# Mutating a nanobody against a STAS/SEC14 domain protein

The surface covered by this nanobody was a mostly helical face of a STAS/SEC14 domain-containing protein from Bacteroidota, where hydrophobic side chains lay among polar and charged ones. All structures and binding effects described here came from computation, not measurement.

Target sequence: MKVSHTWIENNIMIEVQGKLDLKVLLEANAFMLTSPKFDLMSYQIFNFLEVESLDISHNEIKVFSMLQKGTMRWNNSVKIAMVAINPQIINGFGFYFSEMRLAGLECELFGNIDEALHWCTG

Starting nanobody: EVQLVESGGGLVQTGGSLRLSCTASGSNSNFVSMGWYRQVPGTQYELVAGIFRARRIYYEDSVKGRFTISRDNAKNTLYLQMNSLKPEDTGMYYCAGVNAETVYYSWGQGTQVTVSS

Modelled complex:
């Protein structure tokens, strides 16, 4: 399992290889929130194209969704893009997408990074 | 390694008051964000009140004017003063936060609040 965090000005790309679990998601969220760049952030991109397995229970995705909604109260202008093609990854985040959209956040799924970046910057 | 422990829950009548406490264990208690979340039976978790960077404060609409969040940095303790409690405030209340030095989320086991009519 390998995780990278890449800043693009005040925005962030988070890339995960291998197993995706709650710890990875929480660490990514904490990494963003502790940076002063979060206050000026316009988008975040989760690149899950190289995720091989999703090890997150239904209750764990609910916890992550709750914490993420709380985090985005501090900057509710952030666009959230997920890049994934594996149906297990996409379906595993269905609840998350529903919760973010109900909270008024822009959250979208893309099949590749270029489309996600164009959406985030357009 | 930093743990958050909630206390102060209990059974109270409608219109009553409770004060929840959330104490951070250990010496590394520099939190950039702390908040109270709740799960009302049959619903999802929601952020009730939060403090972010110094004095930015959030309250959920249903608790504004009734709940007050505060922090005592000397005691590493976050408080939630809950006044004019209603049966719909019944739920499990959790404290969660992000530590600025460790860059980790911490969250507690919860404390039950039950408001009877």
């Amino acid at each position: 399992m390998k995780v990278s965090h890449t800043w693009i000005e005040n925005n962030i790309m988070i890339e995960v290889q291998g197993k995706l679990d709650l710890k990875v998601l929480l660490e990514a969220n904490a990494f963003m929130l502790t940076s002063p760049k979060f206050d000026l952030m316009s988008y975040q991109i989760f690149n899950f194209l190289e995720v091989e397995s999703l090890d997150i229970s239904h209750n764990e995705i609910k916890v992550f969704s709750m914490l993420q909604k709380g985090t985005m109260r501090w900057n509710n202008s952030v666009k959230i893009a997920m890049v994934a093609i594996n149906p297990q990854i996409i379906n595993g985040f269905g609840f998350y997408f529903s919760e973010m959209r109900l909270a008024g956040l822009e959250c979208e799924l893309f099949g590749n990074i270029d489309e996600a970046l164009h959406w985030c910057t357009g | 390694e930093v743990q958050l422990v909630e206390s102060g829950g209990g059974l109270v009548q409608t219109g009553g008051s409770l004060r929840l406490s959330c104490t951070a264990s250990g010496s590394n208690s520099n939190f950039v964000s702390m908040g109270w979340y709740r799960q009302v039976p049959g619903t999802q978790y929601e952020l009730v009140a939060g403090i972010f960077r110094a004095r930015r404060i959030y309250y959920e609409d249903s608790v504004k004017g009734r709940f007050t969040i505060s922090r005592d940095n000397a005691k590493n303790t976050l408080y939630l003063q809950m006044n004019s409690l209603k049966p719909e405030d019944t739920g499990m209340y959790y404290c969660a936060g992000v530590n600025a030095e460790t860059v980790y989320y911490s969250w507690g086991q919860g404390t039950q609040v039950t408001v009877s009519s």

Residues are numbered sequentially along each chain, not by an antibody scheme. The nanobody met the target through its three binding loops, CDR1 to CDR3, and part of its framework. Each round mutated the best nanobody so far, called the reference.

## Round 1: glycine 50 to aspartate, tyrosine 58 to glycine

With these CDR2 mutations, the binder was predicted to outperform the starting design. Tyr58 had rested against target Arg73 and Trp74, whereas Gly58 and Asp50 only grazed Trp74. The contacts did not explain the gain, although an acid near Arg73 was chemically plausible. Both mutations entered the reference.

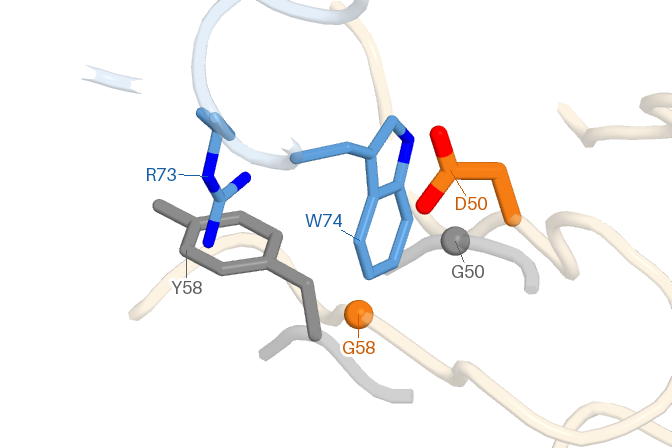
Glycine 50 to aspartate and tyrosine 58 to glycine near target Arg73 and Trp74, with old side chains gray, new ones orange and target residues blue. Here and below, any dashes link polar atoms that lie close in one sampled model; the text follows the consensus of the predictions, so the two can differ.

## Round 2: tyrosine 105 to leucine

Predicted affinity fell sharply with leucine at this CDR3 position. Tyr105 had packed against target Leu26, Ala30 and Leu67 and hydrogen-bonded to Asn29. Leucine kept only the Leu26 contact, suggesting that hydrophobicity could not replace the ring's reach and polar group.

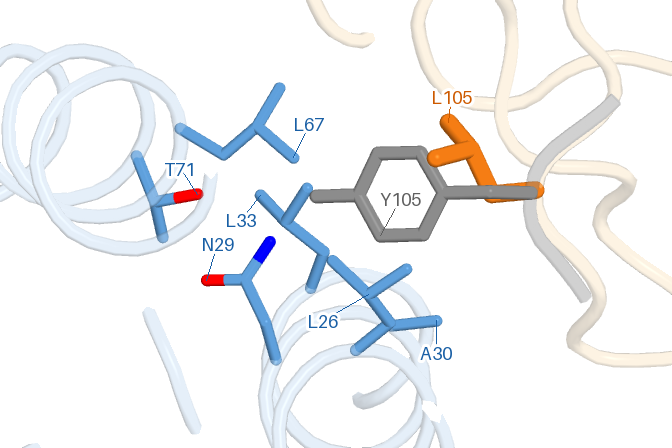
Tyrosine 105 to leucine among target Leu26, Asn29, Ala30 and Leu67.

## Round 3: alanine 100 to threonine

The Thr100 variant came out about level in predicted affinity. Both side chains merely brushed target Thr34, so this CDR3 position seemed peripheral. Alanine stayed.

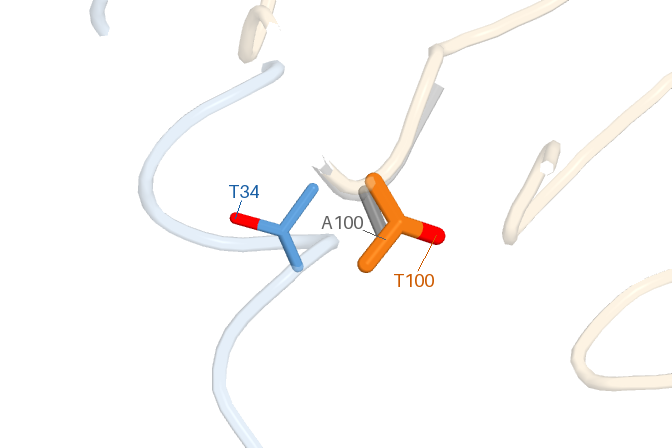
Alanine 100 to threonine beside target Thr34.

## Round 4: aspartate 50 to glutamate, arginine 53 to glutamate

The prediction for this pair was greatly reduced binding, and the model could not place the binder reliably. In the reference, CDR2 Arg53 hydrogen-bonded to the backbone of target Leu33 and Ser35 and formed a salt bridge with Asp39. Glutamate could supply neither interaction, though the mutation at position 50 may also have mattered.

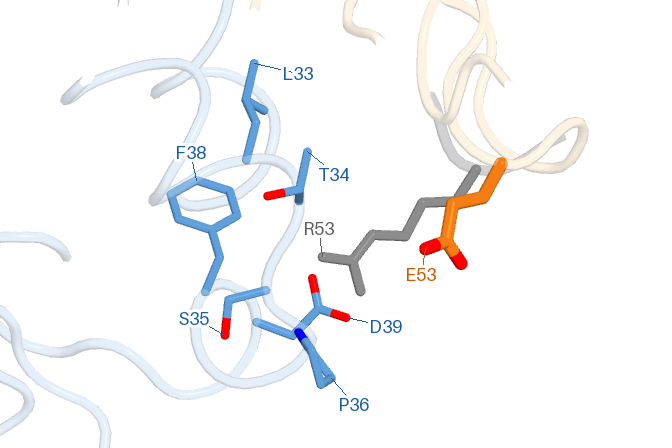
Arginine 53 to glutamate, laid onto the earlier pose, near target Leu33, Ser35 and Asp39.

## Round 5: phenylalanine 52 to tyrosine

Next to the reference, the Tyr52 variant was predicted to bind better. This CDR2 ring still packed against target Leu33 and Trp74, and it traded contact with Phe38 for a hydrogen bond to the Leu33 backbone. Binder Arg53 lost its salt bridge to target Asp39 but gained a bond to the Thr34 backbone. The added hydroxyl probably helped anchor the loop, and Tyr52 was carried forward.

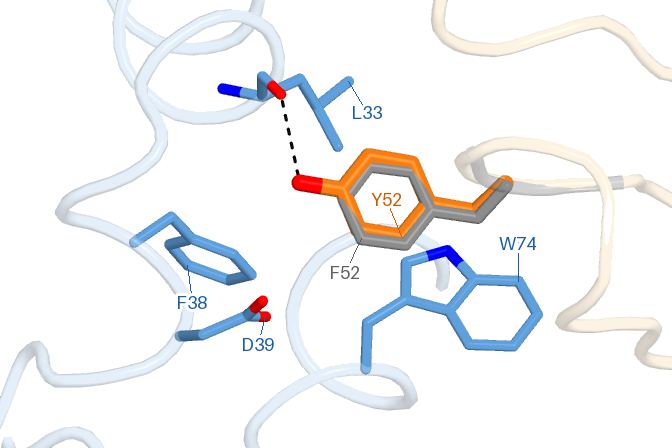
Phenylalanine 52 to tyrosine among target Leu33, Phe38, Asp39 and Trp74.

## Round 6: arginine 56 to valine, valine 103 to tyrosine

With these mutations, the modelled grip was far worse, and no dependable pose emerged. CDR2 Arg56 had paired with target Asp39 and lain against Trp74, while CDR3 Val103 had packed against target Ala30 and Phe31. Lost charge, added bulk or both could have been responsible.

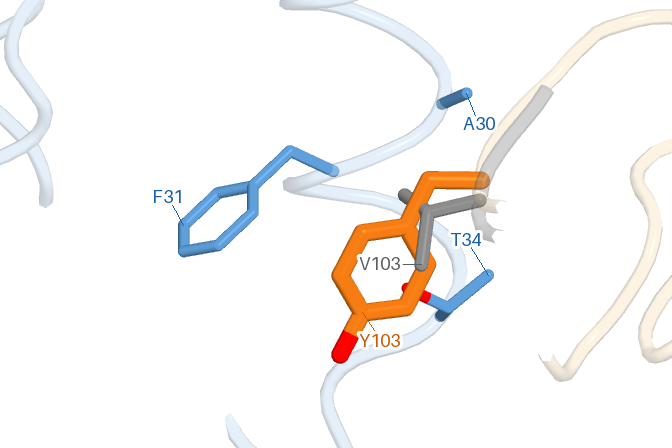
Valine 103 to tyrosine near target Ala30, Phe31 and Thr34.

## Round 7: valine 103 to leucine, tyrosine 105 to proline

This binder was predicted to underperform the reference by a wide margin. Leu103 kept valine's contacts and added target Thr34, but Pro105 touched only target Leu26, losing Ala30, Leu67 and the bond to Asn29. The resemblance to round 2 made proline the likelier cause.

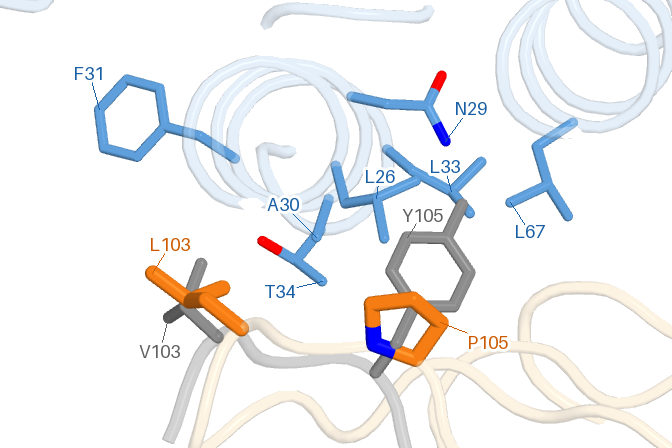
Valine 103 to leucine and tyrosine 105 to proline near target Leu26, Asn29, Ala30 and Phe31.

## Round 8: glycine 58 to tyrosine, alanine 100 to serine

Computed affinity dropped steeply after these mutations. Ser100, like alanine, only skimmed target Thr34. The restored Tyr58 packed against target Arg73 and Trp74, but a salt bridge that the reference now made between binder Asp50 and target Arg73 disappeared. The ring may have obstructed that pairing.

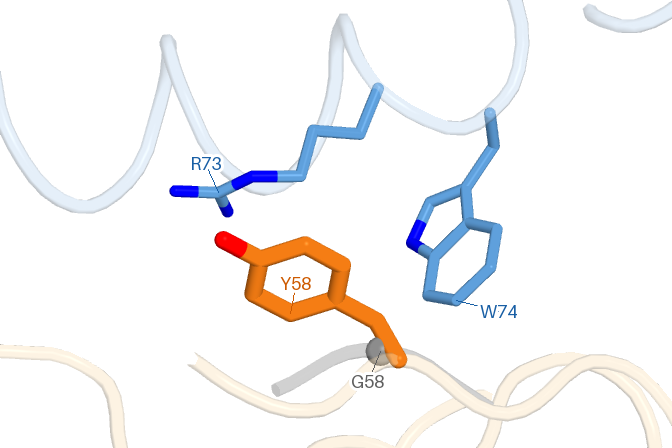
Glycine 58 to tyrosine beside target Arg73 and Trp74.

## Round 9: aspartate 50 to glycine

The Gly50 variant showed a large predicted loss. Asp50 had paired with target Arg73 and packed against Trp74, whereas glycine hardly reached Trp74. New hydrogen bonds from binder Arg56 and Tyr59 did not compensate. This single mutation isolated the value of aspartate, most likely its charge.

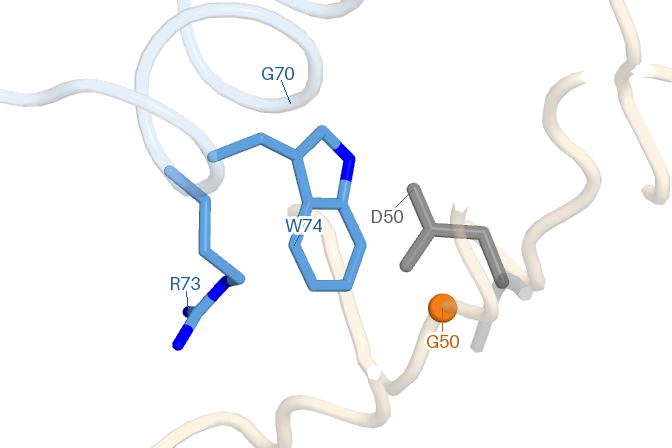
Aspartate 50 to glycine near target Gly70, Arg73 and Trp74.

## Round 10: glycine 58 to leucine

Leucine here was predicted to weaken binding greatly. It packed against target Arg73 and Trp74, which glycine had scarcely touched, yet binder Asp50 again lost its salt bridge, bonding to target Trp74 instead. Filling the space apparently cost more than the packing returned.

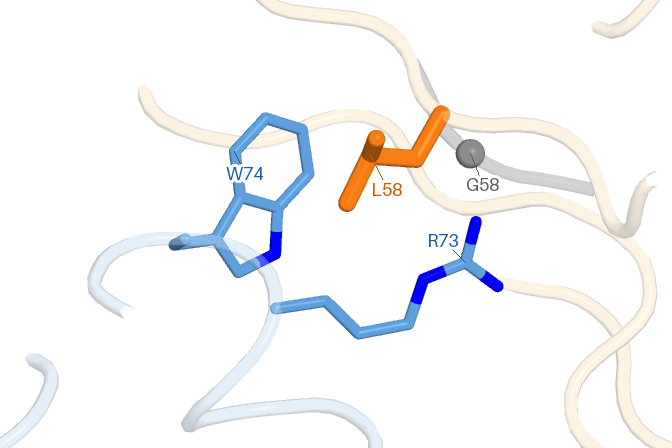
Glycine 58 to leucine against target Arg73 and Trp74.

## Round 11: tyrosine 52 to phenylalanine, tyrosine 105 to phenylalanine

Compared with the reference, this variant bound far worse in the model. Both rings retained some packing, but Phe52 lost the hydrogen bond to the backbone of target Leu33, and Phe105 lost the bond to target Asn29 and contact with Ala30. Round 5 had favored the hydroxyl at position 52; the share of position 105 remained uncertain.

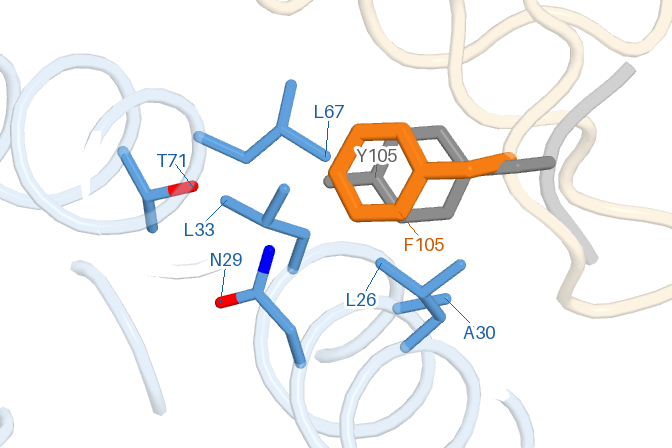
Tyrosine 105 to phenylalanine near target Leu26, Asn29, Ala30 and Leu67.

## Round 12: valine 32 to serine

With serine at this CDR1 position, the predicted grip was worse. Both residues packed against target Thr34, so the contacts offered no clear explanation. Valine's larger nonpolar surface may have fitted better.

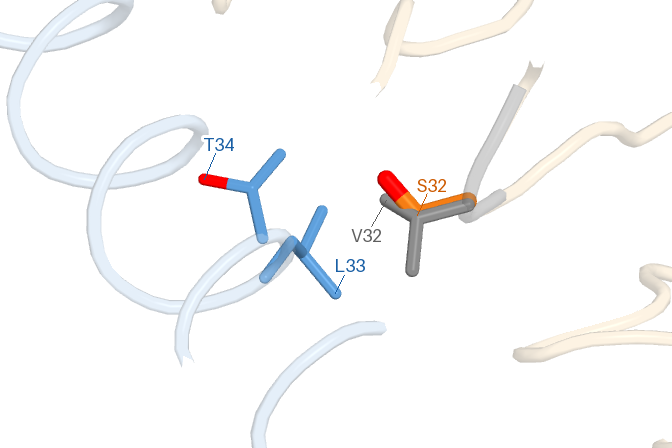
Valine 32 to serine beside target Leu33 and Thr34.

## Round 13: alanine 100 to glycine, tyrosine 105 to phenylalanine

In the prediction, this binder fell far short of the reference. Gly100 remained marginal to target Thr34. Phe105 kept target Leu26 and gained Val63, but lost Ala30, Leu67 and the bond to Asn29. The missing hydroxyl was again a suspect, although glycine could also have loosened CDR3.

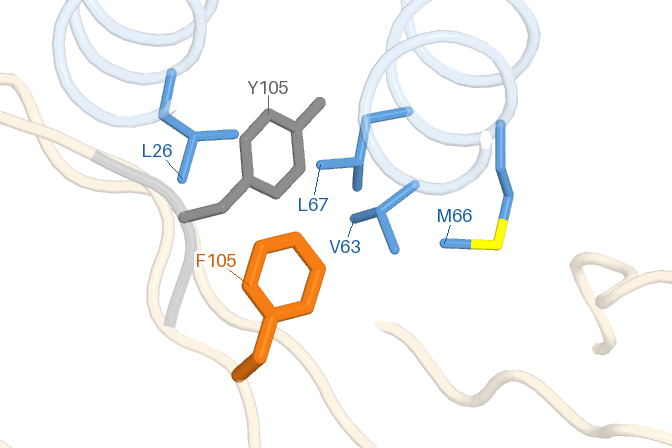
Tyrosine 105 to phenylalanine near target Leu26, Val63 and Leu67, with the old binder laid onto the new pose.

## Round 14: glycine 58 to arginine, tyrosine 104 to aspartate

Predicted affinity was reduced after these mutations. Arg58 hydrogen-bonded to the backbone of target Gly70 and packed against Arg73 and Trp74, but brought like charges together, and binder Asp50 lost its salt bridge. In CDR3, Asp104 gave up tyrosine's packing against target Glu27. Either mutation could have contributed.

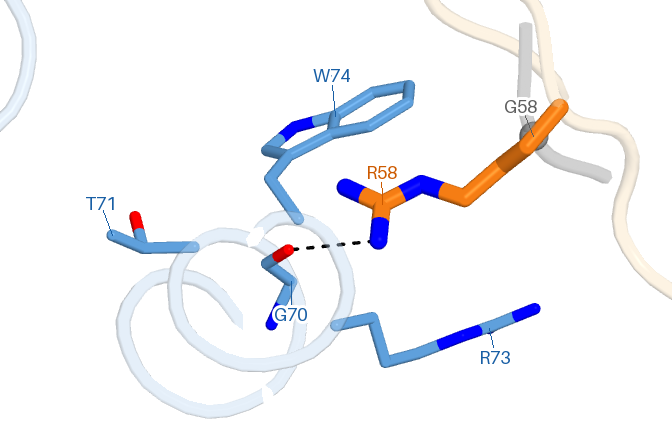
Glycine 58 to arginine among target Gly70, Arg73 and Trp74.

## Round 15: tyrosine 52 to phenylalanine, arginine 53 to glycine

This variant suffered a large loss of predicted affinity. Phe52 regained target Phe38 but could not hydrogen-bond to Leu33. Gly53 made no lasting contact where arginine had bonded to the backbone of target Leu33, Thr34 and Ser35. Together, the mutations probably released CDR2 from that stretch.

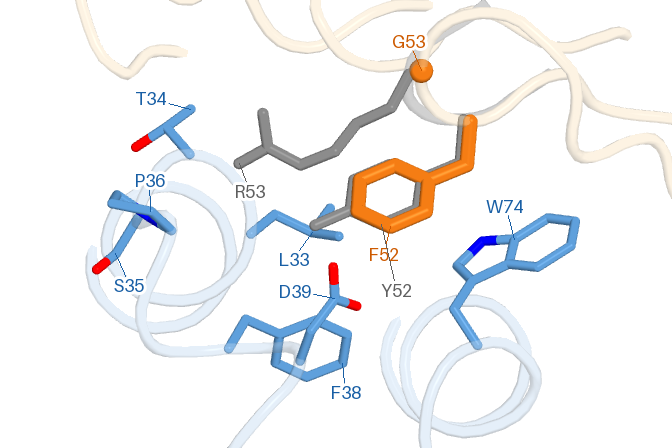
Tyrosine 52 to phenylalanine and arginine 53 to glycine near target Leu33, Thr34, Ser35 and Trp74.

## Round 16: glycine 58 to arginine, tyrosine 59 to histidine

The computed verdict on this CDR2 pair was much weaker binding. Arg58 packed against target Arg73 and Trp74 and bonded to the Arg73 backbone, while His59 lost tyrosine's faint contact with Arg73. These contacts did not account for the loss, but once more a side chain at position 58 accompanied a poorer prediction.

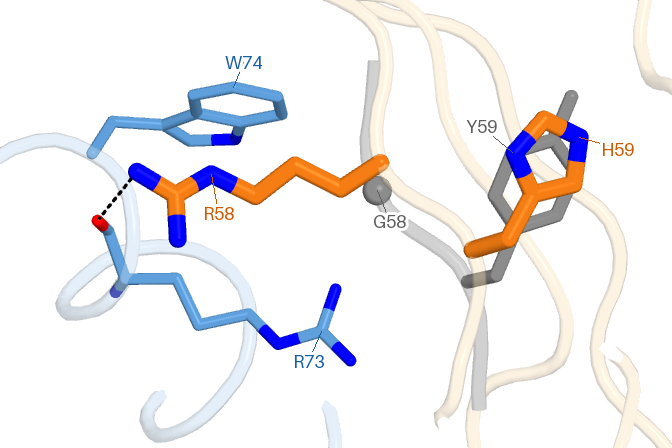
Glycine 58 to arginine and tyrosine 59 to histidine near target Arg73 and Trp74.

## Round 17: tyrosine 104 to serine, tyrosine 105 to tryptophan

Next to the reference, this variant was predicted to bind better. Ser104 left target Glu27 and only grazed Ala30. Trp105 lost target Ala30 but kept Leu26 and Leu67, and both packed against and hydrogen-bonded to Asn29. Like tyrosine, tryptophan combines an aromatic surface with a hydrogen-bond donor, which probably suited the site. Neither mutation was tested alone, and both were adopted.

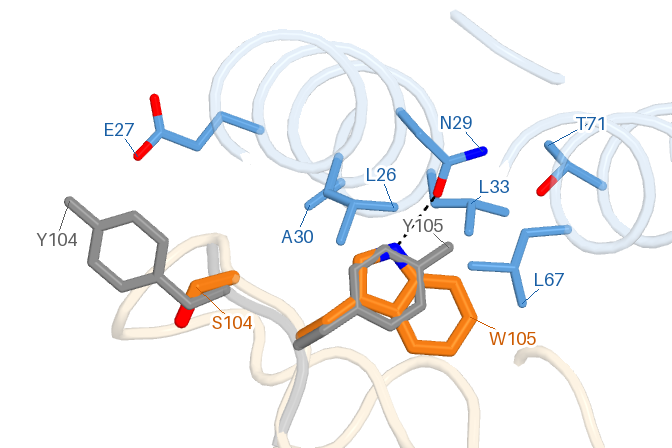
Tyrosine 104 to serine and tyrosine 105 to tryptophan near target Leu26, Glu27, Asn29 and Leu67.

## Round 18: arginine 53 to threonine, alanine 100 to threonine

With both threonines, the predicted grip was far worse and the binder's placement uncertain. Thr100 had been neutral in round 3, which pointed toward position 53. Threonine was probably too short to reproduce arginine's bonds to the backbone of target Leu33, Thr34 and Ser35.

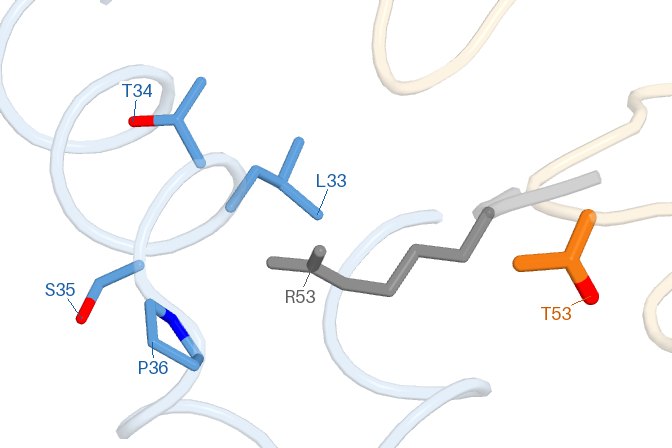
Arginine 53 to threonine, laid onto the earlier pose, near target Leu33, Thr34 and Ser35.

## The final design

The best design came from round 17 and carried Asp50, Tyr52, Gly58, Ser104 and Trp105. Its interface was modelled with confidence, and it was predicted to bind far better than the starting nanobody.

Final nanobody: EVQLVESGGGLVQTGGSLRLSCTASGSNSNFVSMGWYRQVPGTQYELVADIYRARRIGYEDSVKGRFTISRDNAKNTLYLQMNSLKPEDTGMYYCAGVNAETVSWSWGQGTQVTVSS

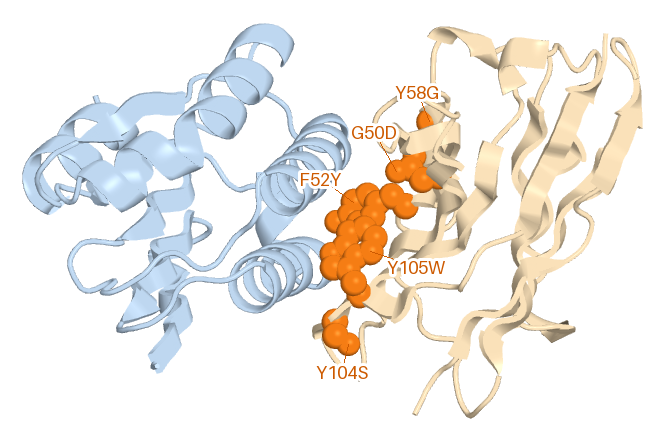
The final complex, with the target pale blue, the binder pale orange and side chains that differ from the start as orange spheres.

## What the target wants from a binder

In CDR2, the predictions favored aspartate at position 50, facing target Arg73, with glycine at 58, probably to leave room. They favored tyrosine at 52 and arginine at 53, hydrogen-bonding to the target backbone from Leu33 to Ser35. In CDR3, they favored an aromatic donor at 105, tyrosine or tryptophan, reaching target Leu26, Asn29 and Leu67. Valine was preferred to serine at 32.

Binder Arg56, paired with target Asp39, and Val103, against target Ala30 and Phe31, seemed worth keeping, though neither was mutated alone. Framework Tyr37 and Trp107 covered target Leu67 but went untested. Position 100 accepted threonine, and 104 did not require a ring.

The predictions argued against bulk at 58, removing the acid at 50, replacing Arg53, and side chains at 52 or 105 that cannot donate a hydrogen bond. Extra packing did not make up for losing these polar interactions.